Interviewer: The target is PTS sugar transporter subunit IIA from Bacillales: MQLSANLISLDVEADSAEAAIRKAGALLVEENIVEESYVDAMVKGFQDVGPYIVLAPSIAIPHARPEHGVLQQNVSLVRLKNPVEFGHPTNDPVQLVCAISGTDSTSHIGMLQSLASVLGDKAKLEIILNSHNITSVALIKSDDLKY

The starting minibinder is: QKDEKEEPKIIVDILAKVVKDNPEKLTNPKIIKKMIPAVQYLEEYIDENDDDFEELRYILDMLLLRLLILLVKNQ

Here is the predicted structure of the unmutated complex.
């Protein structure tokens, strides 16, 4: 997996968790990866379930079910200019929001594995958090995780 | 009635709690590597046995992603 530059936005302003989720979802909508209804479903899932989507310190990974409007499998990446409280007891505040869209189980697992290889790698995460340049973030490559 | 349909939800909630409550055990790659196939097996079980539990599939996906991130961070 390689991140698309059109699906990366750095130094994004958002004043709430909902706004941050909508910013990440909008990248997917603009590229015809998901419908607007998918973004609404991600926001509603967060409102209903709470901050469960904050899976690692400073990182939220919103998603919803494919029938709510997934057109293609992909991921968007938003780095917030100022970190935002999502309400998670230990992982807040959030600075990265990675919205994911999945279409089927086989490619979905591969996408999760590839995303984890990036987000769990200290050097790659440092580039994402500190780069001034979308191209540098887009050049980050995932690794094959053997387990 | 509702409890009968929530048995897989209870199992998923227990797994999520184990991952949340045992951060020191989740720095050991051997433990993480055993948990990942267990979560994947449960996803397959849900897919094969009851489509009514598809919401749990997304919770398991997030648990799987959390375990994979922890594996990368702790290798």
């Amino acid at each position: 997996m390689q991140l698309s530059a059109n699906l990366i936005s750095l130094d994004v302003e958002a004043d709430s968790a909902e706004a941050a989720i909508r910013k990440a979802g909008a990248l997917l909508v603009e590229e015809n990866i998901v419908e607007e209804s998918y973004v609404d479903a991600m926001v509603k899932g967060f409102q209903d379930v709470g901050p469960y989507i904050v899976l690692a310190p400073s990182i939220a990974i919103p998603h919803a079910r494919p029938e709510h409007g997934v057109l293609q499998q992909n991921v968007s990446l938003v780095r917030l200019k100022n970190p935002v409280e999502f309400g998670h007891p230990t992982n807040d505040p959030v600075q990265l929001v990675c919205a994911i869209s999945g279409t089927d189980s086989t490619s979905h697992i591969g996408m999760l594995q590839s995303l984890a290889s990036v987000l769990g790698d200290k050097a790659k995460l440092e580039i994402i958090l500190n780069s001034h340049n979308i191209t540098s973030v887009a050049l980050i490559k995932s690794d094959d995780l053997k387990y | 009635q509702k409890d009968e349909k929530e048995e897989p939800k209870i199992i998923v909630d227990i797994l999520a709690k184990v991952v949340k409550d045992n951060p020191e055990k989740l720095t050991n790659p051997k433990i993480i590597k055993k948990m990942i196939p267990a979560v994947q097996y449960l996803e397959e079980y849900i897919d094969e046995n009851d489509d009514d539990f598809e919401e749990l599939r997304y919770i398991l996906d997030m648990l799987l992603l959390r375990l994979l991130i922890l594996l990368v961070k702790n290798q």

Designer: All structures and binding effects here are computed, not measured.

Interviewer: Binder Q40, in helix 3, hydrogen-bonds to target Y147, and D61, in helix 4, to target H108. Tell me what Q40E with D61S does to predicted affinity.

Designer: Leaves it about unchanged, so the starting design remains our template. Both hydrogen bonds survive, which may explain the tie, while E40 adds target I109 and S61 adds target H63.

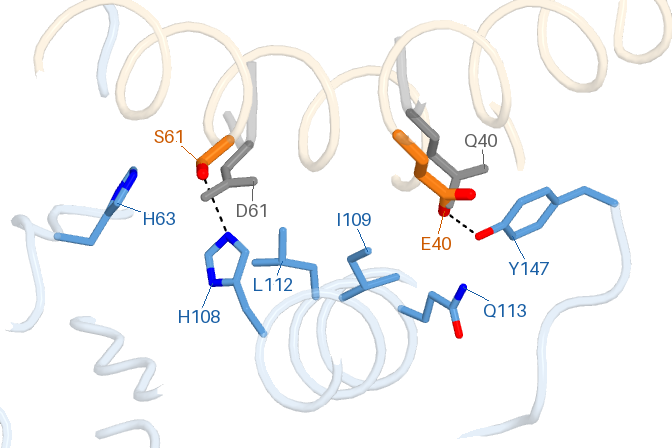
Q40E and D61S near target H108, I109 and Y147, with old side chains gray, new ones orange and target residues blue. Here and below, any dashes link polar atoms that lie close in one sampled model; the text counts only contacts that most of the models share.

Interviewer: In helix 4, R57 grazes target S105 and I59 rests against target Y52. What is the expected effect of R57S with I59V?

Designer: Essentially none, and the template stays. S57 hydrogen-bonds to target R65 while the shorter V59 loses Y52, perhaps an even trade.

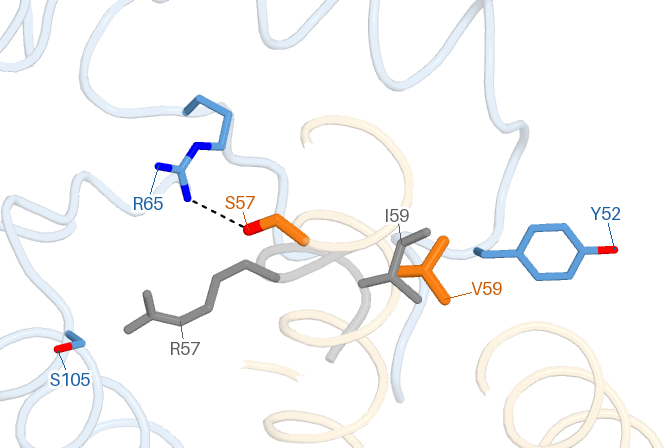
R57S and I59V with target Y52, R65 and S105.

Interviewer: Helix 3's I36 touches target Y147, and helix 4's L63 has no lasting target contact. Is predicted binding worse or better with I36T and L63T?

Designer: Worse, with no reliable placement on the target. Polar threonines may weaken the Y147 contact or the binder's own packing.

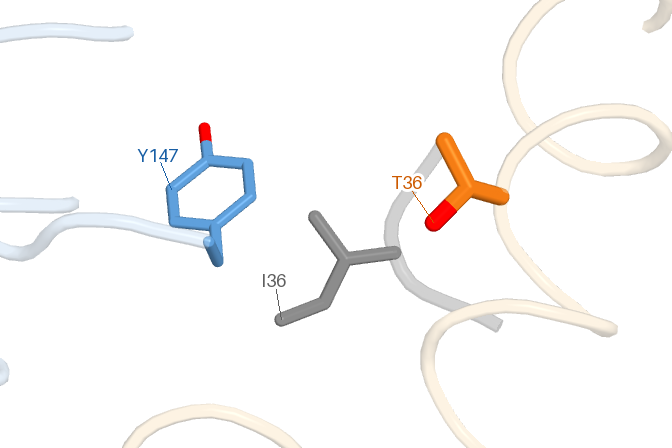
I36T beside target Y147, with the mutant laid onto the earlier pose.

Interviewer: Binder I36 and Q40 meet target Y147, while helix 4's L65 sits among target L55, I61, L112 and A116. Would a mutant with I36T, Q40H and L65Q be predicted to bind less well?

Designer: Yes, far less well, and its position is uncertain. A polar amide probably suits that greasy pocket poorly, though three swaps share the blame.

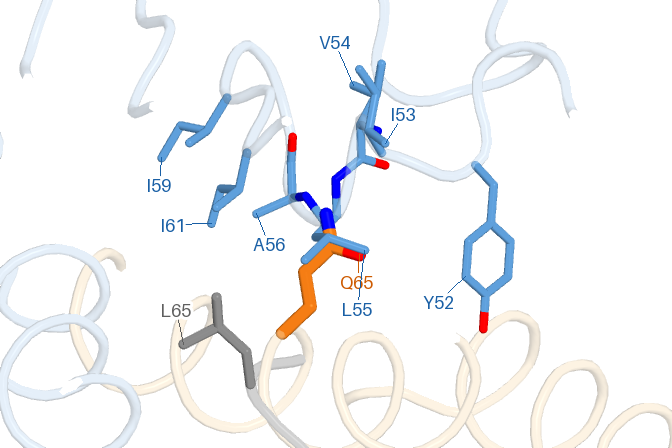
L65Q near target L55, A56, I59 and I61, with the mutant laid onto the earlier pose.

Interviewer: Along helix 4, E55 has no stable partner, L65 occupies that pocket, and L68 touches target L112, Q113 and Y147. Does the E55F, L65V, L68Y mutant lose predicted affinity?

Designer: No, affinity is roughly preserved, and we keep the template. V65 gives up target A116, but Y68 reaches it and target L145 while leaving Y147. F55 finds target Y52. Gains plausibly offset losses.

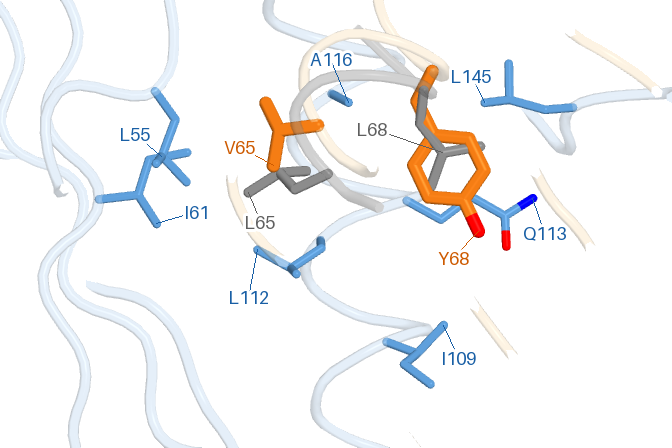
L65V and L68Y among target L55, I61, L112, A116 and L145.

Interviewer: Take Q40E with L68S, changing two binder residues that touch target Y147. Is the mutant predicted to be tighter or looser?

Designer: Much tighter, and it becomes the template. S68 only brushes the target, while E40 hydrogen-bonds to both target Q113 and Y147. Binder P37 gains Y147, and E43 and E44 gain target I109. The small serine may let helix 3 settle closer. Q40E brought no gain alongside D61S, but neither swap is isolated.

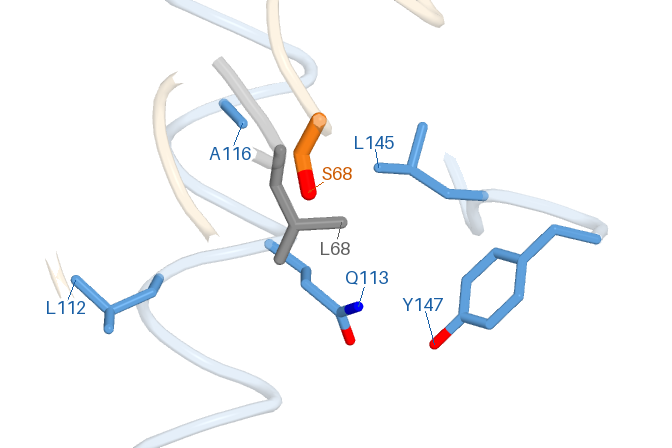
L68S facing target L112, Q113, A116, L145 and Y147.

Interviewer: Binder R57 now lies near the like-charged target R65, and L64, in helix 4, contacts target I109, L112 and Q113. What do R57D and L64T do to predicted affinity?

Designer: They lower it sharply, leaving no dependable pose. Aspartate ought to suit a nearby arginine, so I suspect the loss of leucine's hydrophobic reach.

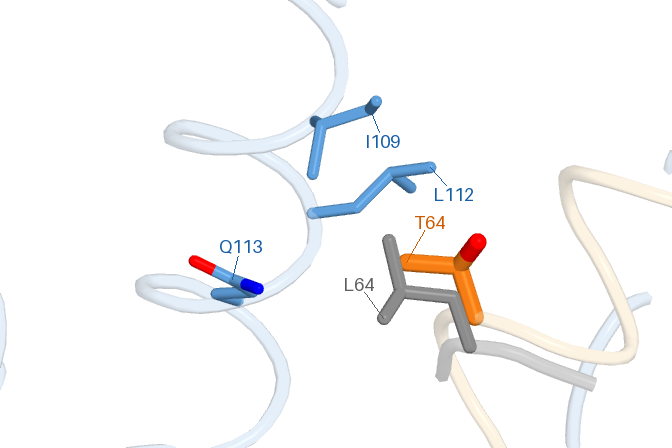
L64T opposite target I109, L112 and Q113.

Interviewer: In helix 4, F53 makes no steady contact, and L65 touches target L55, I61 and A116. What should we expect from F53Y with L65F?

Designer: Stronger predicted binding, making this the template. F65 keeps those partners and adds target A56, I59, L115 and L119, apparently filling the pocket more fully. Y53 meets target R65 and may contribute too.

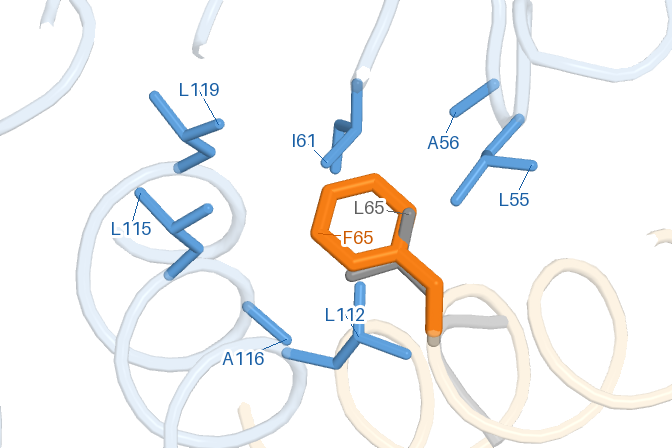
L65F among target L55, A56, I61, L115, A116 and L119.

Interviewer: Binder E55 still lacks a partner, and S68 skims target Q113, A116 and L145. Is modelled binding worse or better with E55K and S68F?

Designer: Far worse. F68 contacts those three plus target L112 and Y147, but binder E40 loses its hydrogen bond to Q113. K55 finds no partner. Crowding or the charge reversal could be responsible.

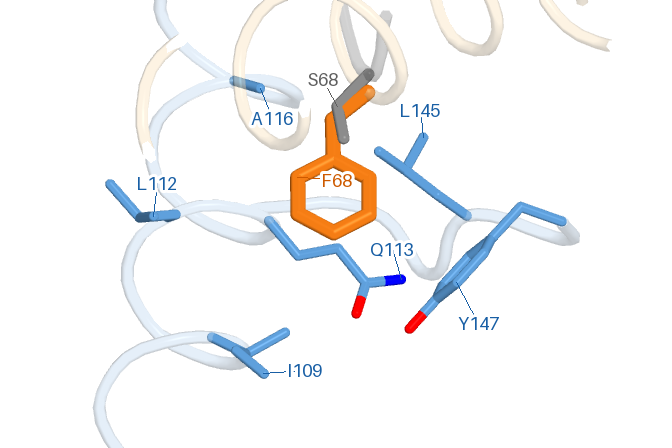
S68F against target L112, Q113, A116, L145 and Y147.

Interviewer: Now E55M, F65I and S68V, changing the binder's partnerless glutamate, pocket-filling ring and lightly touching serine. Would predicted binding fall below the template's?

Designer: Yes, far below, with no trustworthy pose. Isoleucine probably fills the pocket less well than phenylalanine, and two beta-branched residues may strain helix 4.

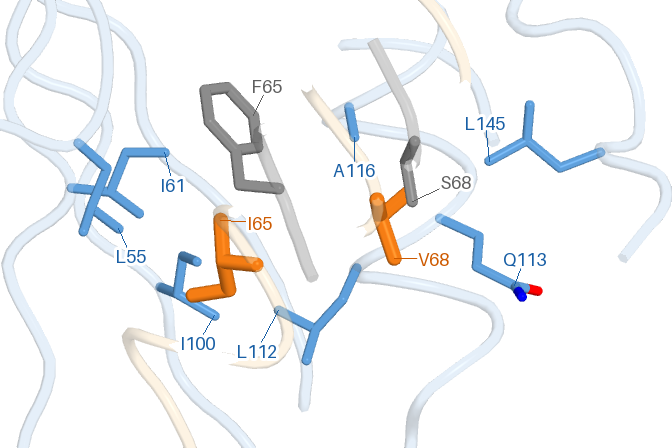
F65I and S68V near target L55, I61, L112, Q113 and A116.

Interviewer: Binder N49 sits in a loop with no regular target contact, and S68 grazes target Q113, A116 and L145. Does the N49L, S68F mutant lose predicted affinity?

Designer: No, it holds about level, and the template stands. L49 stays free. F68 makes its broad contacts and the E40 bond to target Q113 goes again, while binder D47 gains a salt bridge to target R65. So F68 can be tolerated.

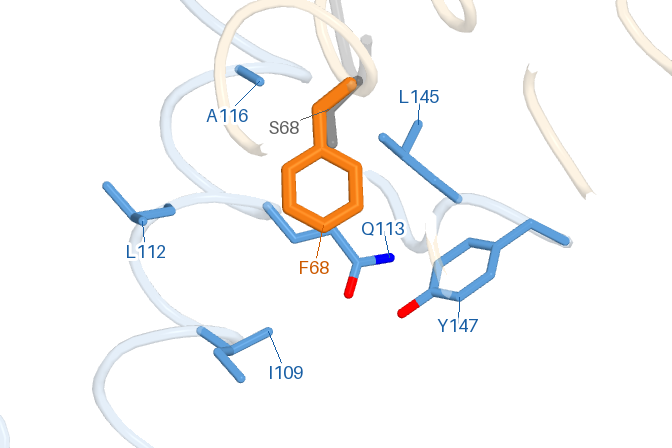
S68F beside target L112, Q113, A116, L145 and Y147.

Interviewer: D3E, L26M and A38I fall in helices 1, 2 and 3, at positions without steady target contacts. Is the prediction tighter or looser?

Designer: Tighter, and all three enter the template. None of the new side chains engages the target, so contacts don't explain the gain.

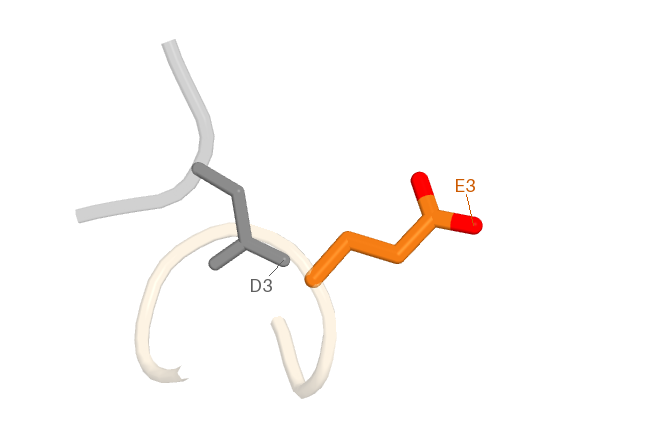
D3E with the old binder laid onto the new pose and no target residue close enough to draw.

Interviewer: Binder E40 touches target I109 and hydrogen-bonds to Q113 and Y147, while L64 meets target I109, L112 and Q113. Tell me what E40Y with L64V does to predicted affinity.

Designer: Lowers it greatly. Y40 keeps the Q113 bond but loses Y147, and V64 no longer reaches Q113. Either loss could matter, and both mutants that shorten L64 fare badly.

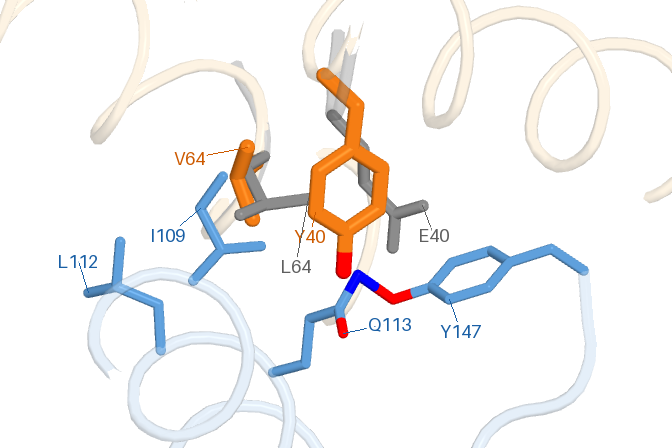
E40Y and L64V with target I109, L112, Q113 and Y147.

Interviewer: Helix 3's E44 leans on target I109, and loop residue I46 has no fixed partner. What is the expected effect of E44K with I46V?

Designer: Next to none, so neither is kept. V46 stays free and K44 still touches I109, suggesting that this contact uses the side chain's carbons more than its charge.

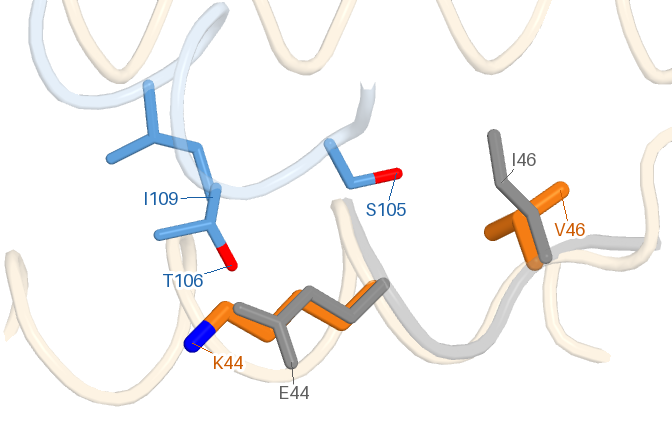
E44K and I46V near target S105, T106 and I109.

Interviewer: And E44K with S68F, replacing that I109 contact and the serine skimming target Q113? Is predicted binding worse or better?

Designer: Neither, so the template stays. K44 retains I109, and F68 again spreads across the target while binder E40 loses its Q113 bond. With F68 tolerated twice, E55K looks more suspect in the earlier drop, though that is unproven.

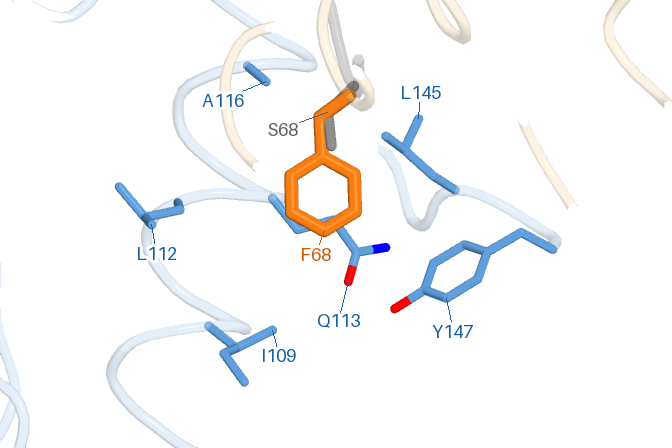
S68F next to target L112, Q113, A116, L145 and Y147.

Interviewer: Binder F65 fills the hydrophobic pocket, and L71, in helix 4, lies against target Y147. Would the F65M, L71H mutant be predicted to bind less well?

Designer: Yes, much less well. H71 still touches Y147, but M65 loses target A56, I59 and L115. An underfilled pocket is the likelier cause, though the more polar histidine may also cost something.

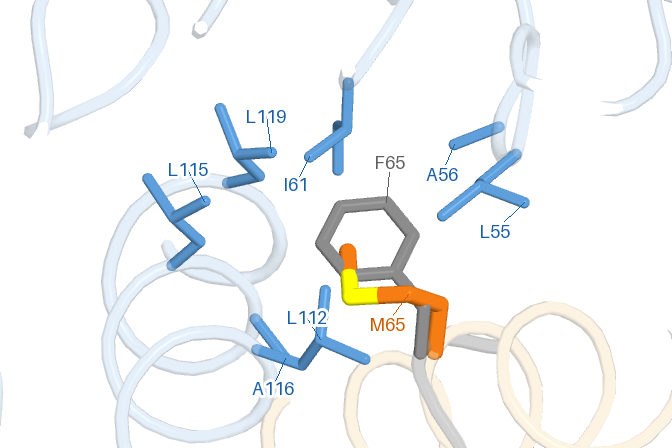
F65M among target L55, A56, I61, L112, L115 and A116.

Interviewer: Which design comes out best overall?

Designer: The template carrying D3E, L26M, A38I, Q40E, F53Y, L65F and L68S. It has a confidently modelled interface and is predicted to bind far better than the start.

Its sequence is: QKEEKEEPKIIVDILAKVVKDNPEKMTNPKIIKKMIPIVEYLEEYIDENDDDYEELRYILDMLLFRLSILLVKNQ

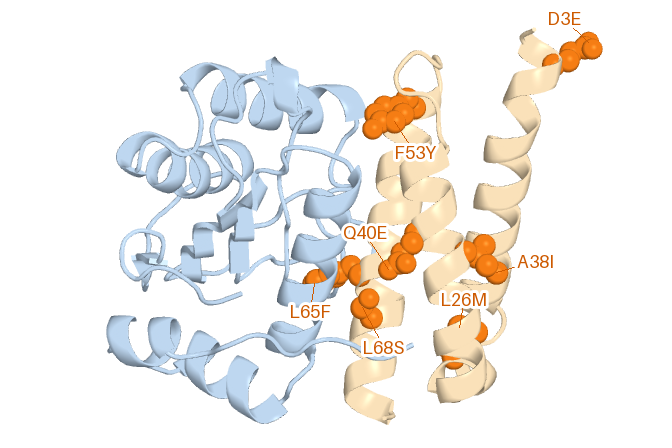
The final complex, with the target pale blue, the binder pale orange and side chains that differ from the start as orange spheres.

Interviewer: What does this target want from a binder?

Designer: The predictions favor phenylalanine at binder position 65, in the pocket around target L55, I59, I61 and L115, with leucine at 64 against target I109 and L112. They favor glutamate at 40, bridging target Q113 and Y147, and hydrophobic residues at 36 and 71 beside Y147. Position 61 holds target H108 with either aspartate or serine. Serine suffices at 68, where larger residues bring no predicted gain, and 44 accepts either charge.

Since the swaps come in groups, individual credit is tentative. Still, the predictions argue against shortening L64, giving up the ring at 65, or putting tyrosine at 40 or threonine at 36.